# Mutations in a minibinder against a DUF2442 domain protein

The target was a DUF2442 domain-containing protein from Pseudomonadota.

Target sequence: MIDVIGLRRLGDFRLEIAFSDGTIGVRDFAGVRDKTGAMAEPLKDPAFFARVFLNDGALTWPNGYDWDPISLHDEMQATGLLKRADAAE

The site was an acidic surface made of loops, a few strand residues and a helix. An 88-residue minibinder faced it with helices 2 and 3.

Starting binder sequence: GKGSEELARVRERVRAFARYLLEEEAGKPPNQLIKELREFIREELKRVIKEKGLDPKDPETKEWFFENVHRIGGVFIPELKRILKERQ

The predicted pose of the binder on its target:
């Protein structure tokens, strides 16, 4: 079971995300919206994207759209974006 | 593309499972039902990968998997959350 436990907005579509397994990383969400199609249309607006919050361990937006925290973690791990939070600089 | 007919079947199974959760598992906490639907979506896509003989470590297969978790989840998870909130 993996939850998102920390969230920091870095501007534009970049978020710093901390996970319950002790990992942390930065992900740019700009390109992912294009791959997910029209289901995430409001996220294309930077002002709406910035309204992200944590709900039950998941990145969530005001329209109810959210991001599977296990899939998010595994994708960031597979693309080399995660490191141990105690080693973070 | 890749597995589009299988993706249509996955969407139908996800819809059916969401209905099952609402009809037969109503006594469980809403947060648990949401997590079960997320897991079902992930497992259905893994099943397709296995059935098609795709290598789960192949970068193209991983991209397909992550893309479709978001596409399918983006349809069904917000809807399940809305229905569960209306019942509270």
């Amino acid at each position: 079971m993996i939850d998102v436990i920390g969230l920091r907005r870095l501007g534009d579509f970049r978020l710093e995300i901390a996970f319950s397994d002790g990992t942390i990383g930065v992900r740019d969400f700009a390109g992912v919206r294009d791959k997910t199609g029209a289901m995430a249309e409001p996220l294309k607006d930077p002002a709406f994207f910035a309204r992200v919050f944590l709900n039950d361990g998941a990145l969530t937006w005001p329209n109810g759209y959210d991001w599977d925290p296990i899939s998010l973690h595994d994708e960031m791990q597979a693309t080399g974006l995660l490191k141990r939070a105690d080693a973070a600089e | 593309g890749k597995g589009s007919e299988e993706l249509a079947r996955v969407r139908e199974r996800v819809r059916a499972f969401a209905r099952y959760l609402l009809e037969e598992e109503a006594g469980k906490p809403p947060n648990q039902l949401i997590k079960e639907l997320r897991e079902f979506i992930r497992e259905e896509l893994k099943r397709v990968i296995k059935e098609k003989g795709l290598d789960p470590k192949d970068p193209e297969t991983k991209e397909w998997f992550f893309e479709n978790v978001h596409r399918i989840g983006g349809v069904f998870i917000p809807e399940l959350k809305r229905i569960l909130k209306e019942r509270q």

Every structure and binding effect described here was predicted by computation, not measured. Each variant was built on the best design so far, called the parent sequence, and compared with it. Mutations always refer to the binder.

## R38M

R38M was predicted to be severely damaging. In the parent, R38 on helix 2 formed a salt bridge with target D66 and lay against target D68 and P69. The variant could not be placed reliably on the target. Methionine is long but neutral, which suggested that this acidic patch needed the charge.

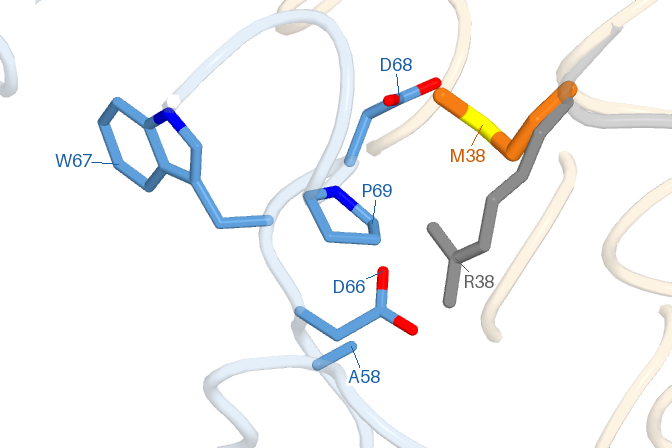
R38M laid onto the parent's pose near target D66, D68 and P69, with the old side chain gray, the new one orange and target residues blue. Each close-up shows one of several predicted models, with close polar atoms joined by dashes; some don't hold up in repeat predictions, and the text doesn't count them.

## R38G

Predicted affinity also decreased sharply with R38G, and no dependable binding mode emerged. Glycine left no side chain to pair with target D66 or cover target D68 and P69, and its flexibility may have loosened helix 2.

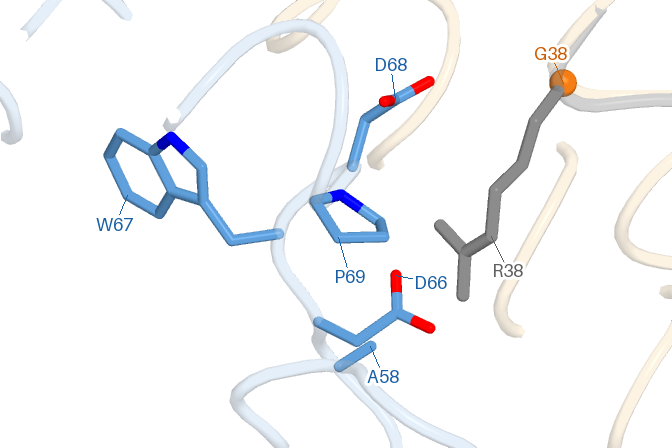
R38G overlaid on the parent's pose, with target D66, D68 and P69.

## E63D+F66K

The predicted effect of E63D+F66K was strongly negative. On helix 3, E63 had made no steady target contact, whereas F66 had rested against target D74 and E75. The variant's placement was uncertain, despite the positive charge offered to those acids. Loss of the ring was a plausible cause, but the mutations were not separated.

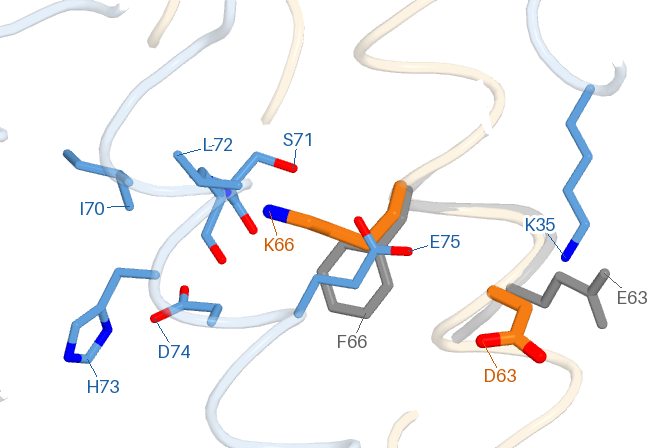
E63D+F66K laid onto the parent's pose, near target S71, D74 and E75.

## R42P

R42P caused a large decrease in predicted affinity. Binder R42 had made a salt bridge with target D68 and leaned on target I70, and the variant gave no trustworthy complex. Proline removed the charge and probably distorted helix 2, since it cannot donate a backbone hydrogen bond.

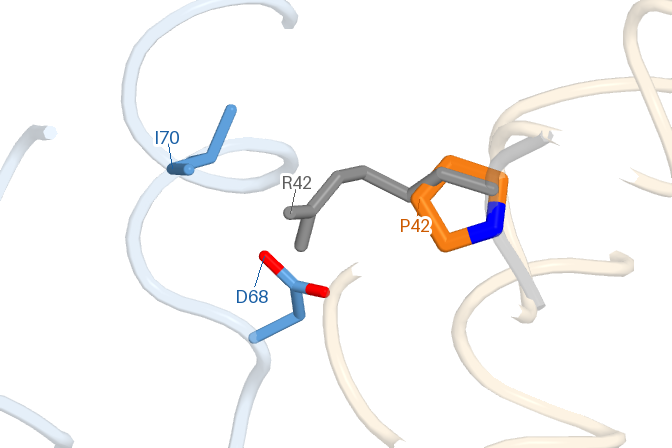
R42P superimposed on the parent's pose beside target D68 and I70.

## F66H

F66H was predicted to be highly damaging, and the binder's position was again unresolved. Histidine kept a ring, but a smaller, more polar one. Together with the lysine variant, this suggested that the contact with target D74 and E75 relied on a broad nonpolar face lying along their carbon atoms.

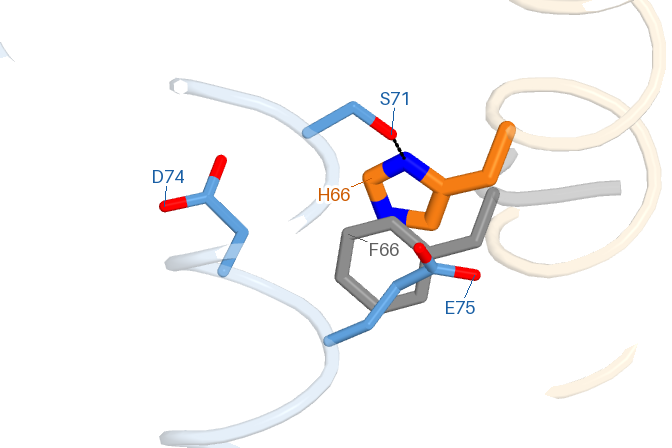
F66H with target S71, D74 and E75.

## K35R+H70N

Predicted affinity increased greatly with K35R+H70N, which became the parent sequence. On helix 2, binder K35 had touched target M1 and formed a salt bridge with target D3. Arginine kept these contacts and also bridged to target D56, plausibly because its broad guanidinium group can engage neighboring carboxylates. On helix 3, N70 sat against target W67, as histidine had. Elsewhere, binder R38 lost contact with target D68. This variant alone could not apportion the gain between its mutations.

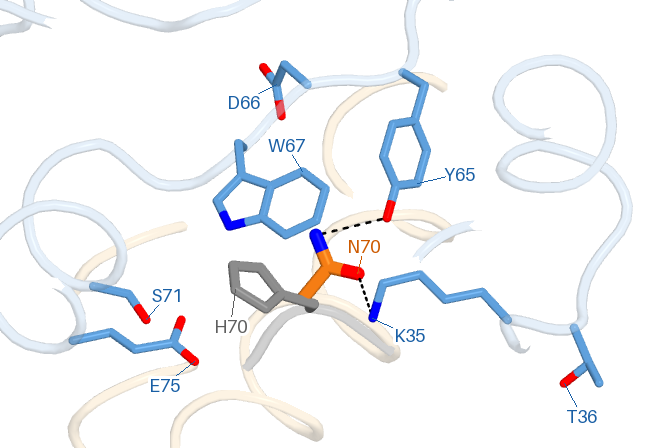
The H70N mutation among target K35, Y65 and W67.

## R42I

R42I had a strongly negative predicted effect. The parent's arginine had lain against target D68 and I70 and paired with the aspartate's charge, while the variant found no reliable placement. Isoleucine is more compatible with a helix than proline, so the lost salt bridge was a likely factor in both results at this position.

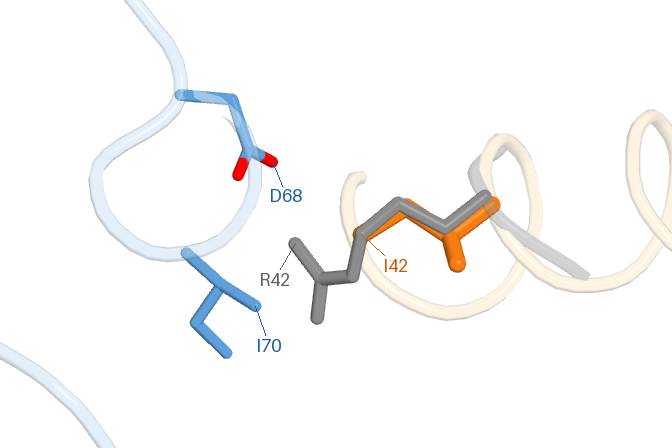
R42I laid onto the parent's pose next to target D68 and I70.

## R71D

R71D was predicted to be advantageous and was carried forward. Binder R71, on helix 3, had lacked a steady partner, but aspartate formed a salt bridge with target K35. Binder R38 also regained its contact with target D68. Although the site was mostly acidic, this position faced a lysine, so reversing the charge probably turned a local repulsion into an attraction.

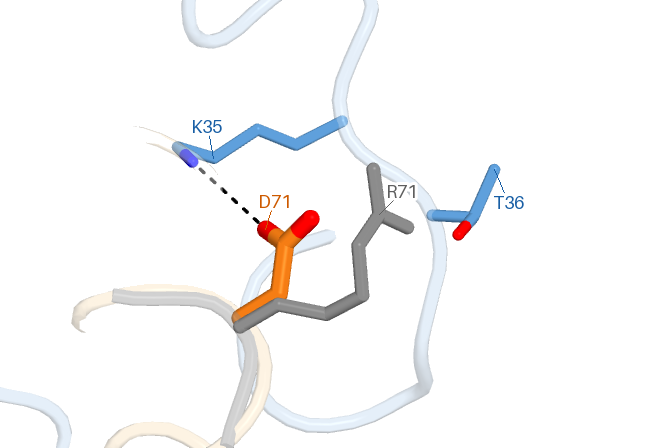
R71D with target K35 and T36.

## N31K

With N31K, predicted affinity decreased steeply. Both asparagine and lysine at this helix 2 position touched target D56. However, lysine made no salt bridge of its own, and binder R35 lost both its salt bridge to that aspartate and its hydrogen bond to the aspartate's backbone. The longer, positive side chain may have crowded or repelled R35.

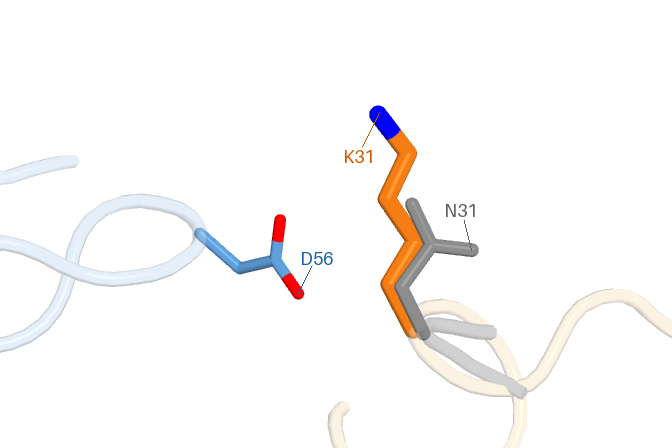
N31K beside target D56.

## K81N

The predicted effect of K81N was negative. Binder K81, on helix 3, had formed a salt bridge with target D66, whereas asparagine only grazed target G64. A short, neutral side chain apparently could not replace lysine's reach and charge.

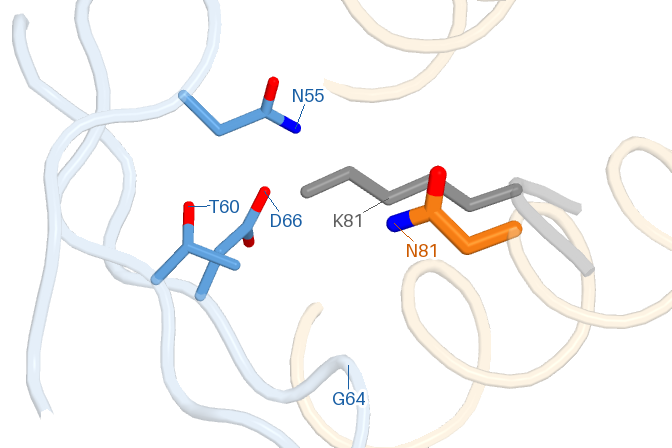
K81N near target G64 and D66.

## N31R+R38M

N31R+R38M was predicted to be very damaging. Binder R31 still touched target D56, but binder R35 lost its salt bridge and backbone hydrogen bond there, echoing N31K. Binder M38 stayed against target D68 but gave up the salt bridge to target D66 and the contact with target P69. Binder R42 also lost its packing against target D68. A new contact between binder I77 and target D66 evidently did not compensate, and either mutation could have contributed to the decline.

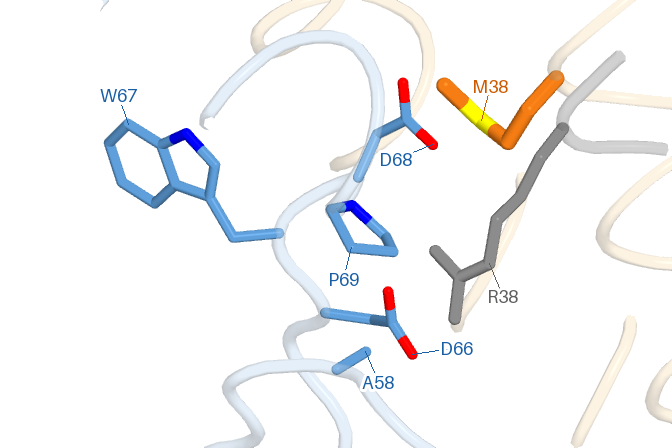
The R38M mutation with target D66, D68 and P69.

## F65Y

F65Y increased predicted affinity and joined the parent sequence. Binder F65, on helix 3, had no persistent target contact, and tyrosine merely brushed target S71. The added hydroxyl may have suited a polar edge of the interface, but so faint a contact did not explain the gain.

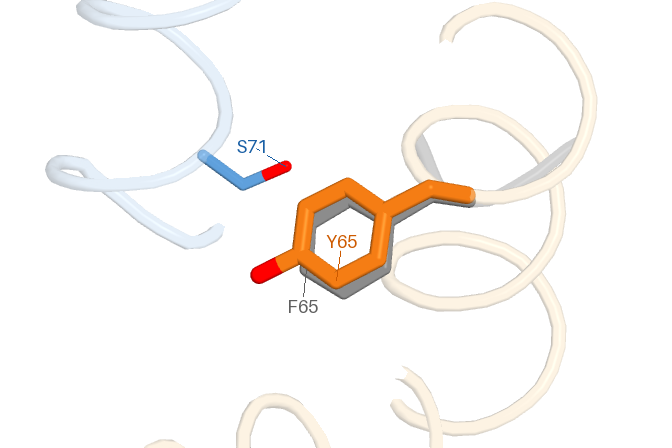
F65Y next to target S71.

## D71E+K81Q

Predicted affinity decreased with D71E+K81Q. Binder E71 preserved the salt bridge to target K35. Binder K81 had made a salt bridge with target D66 and a hydrogen bond to the backbone of target G64, while glutamine offered only a hydrogen bond to that aspartate. Losing the charge at position 81 was the likelier cause, consistent with K81N, although a cost from D71E could not be excluded.

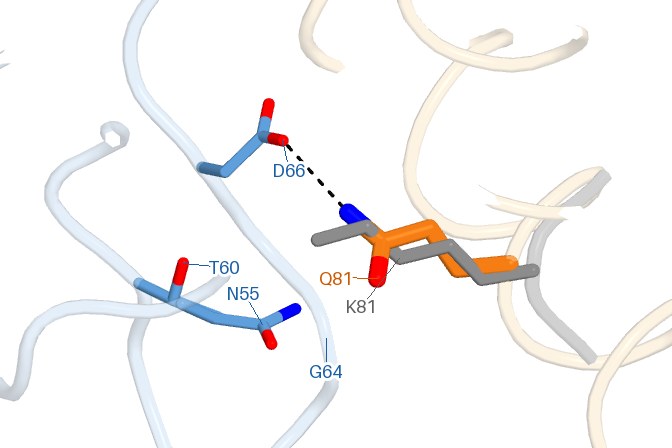
The K81Q mutation near target G64 and D66.

## R35I

R35I was predicted to be damaging. Binder R35 had formed salt bridges with target D3 and D56 and a hydrogen bond to the latter's backbone. Isoleucine simply rested on target M1, and this nonpolar contact appeared to be a poor exchange for the charged network.

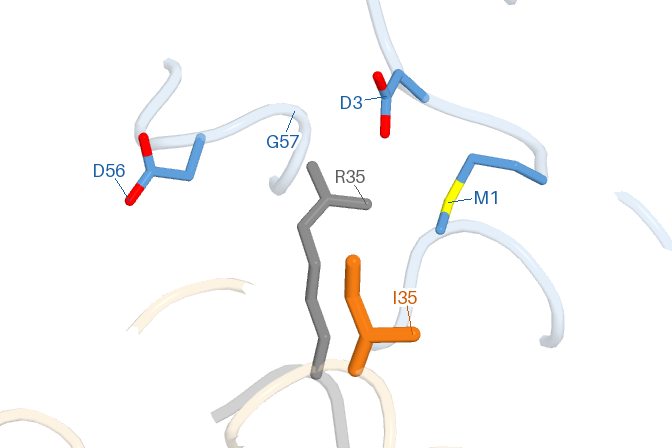
R35I with target M1, D3 and D56.

## N70H

N70H, which restored the starting residue, had a negative predicted effect. In this parent, binder N70 hydrogen-bonded to target K35 and Y65 while lying against target W67. Histidine kept the tryptophan contact and hydrogen-bonded to that residue instead. The compact amide seemed to fit this loop surface better, suggesting that H70N had contributed to the gain from K35R+H70N.

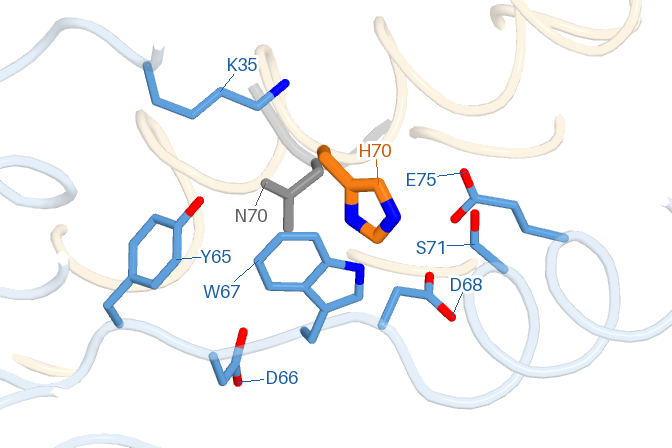
N70H among target K35, Y65 and W67.

## R35H

R35H decreased predicted affinity. Like isoleucine, histidine touched target M1 in place of arginine's bonds to target D3 and D56. Binder N31 also lost contact with target D56, and binder N70 lost its hydrogen bond to target Y65. Being shorter and mostly neutral, histidine probably could not span the aspartates.

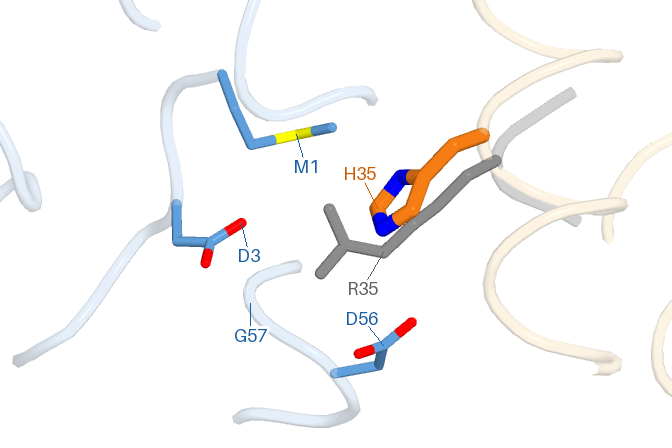
R35H with target M1, D3 and D56.

## K35R+F65Y+H70N+R71D

The best design overall carried K35R+F65Y+H70N+R71D. Its predicted affinity was far higher than that of the start, and its interface was modelled with confidence.

Final binder sequence: GKGSEELARVRERVRAFARYLLEEEAGKPPNQLIRELREFIREELKRVIKEKGLDPKDPETKEWYFENVNDIGGVFIPELKRILKERQ

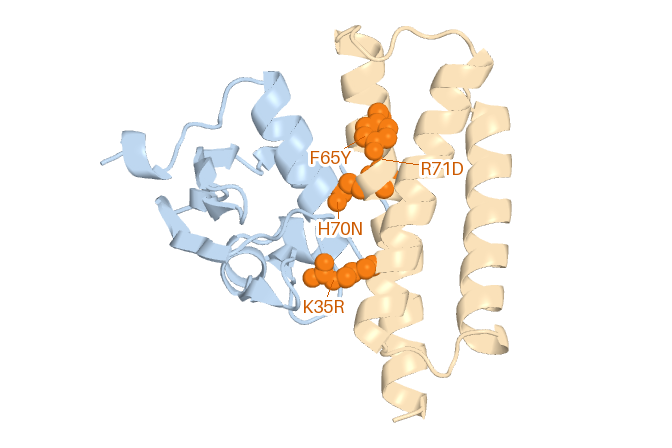
The whole final complex, with the target pale blue, the binder pale orange and the side chains of K35R+F65Y+H70N+R71D as orange spheres.

## What this target wants from a binder

The predictions favored long, positive side chains aimed at particular aspartates: binder R35 at target D3 and D56, binder R38 and K81 at target D66, and binder R42 at target D68. Charge preference was local, since binder position 71 did better with an aspartate facing target K35.

Along helix 3, they also favored a nonpolar phenylalanine at 66 against target D74 and E75, a compact asparagine at 70 bonding to target K35 and Y65, and, for unclear reasons, tyrosine at 65. Binder V69 and P78 supplied further packing but were never varied.

The predictions argued against neutral replacements at binder positions 35, 38, 42 and 81, polar replacements for F66, and glycine or proline at the helix 2 contacts tested. They also favored keeping the small, neutral N31, because variants with a positive residue there lost the bonds that binder R35 already made to target D56.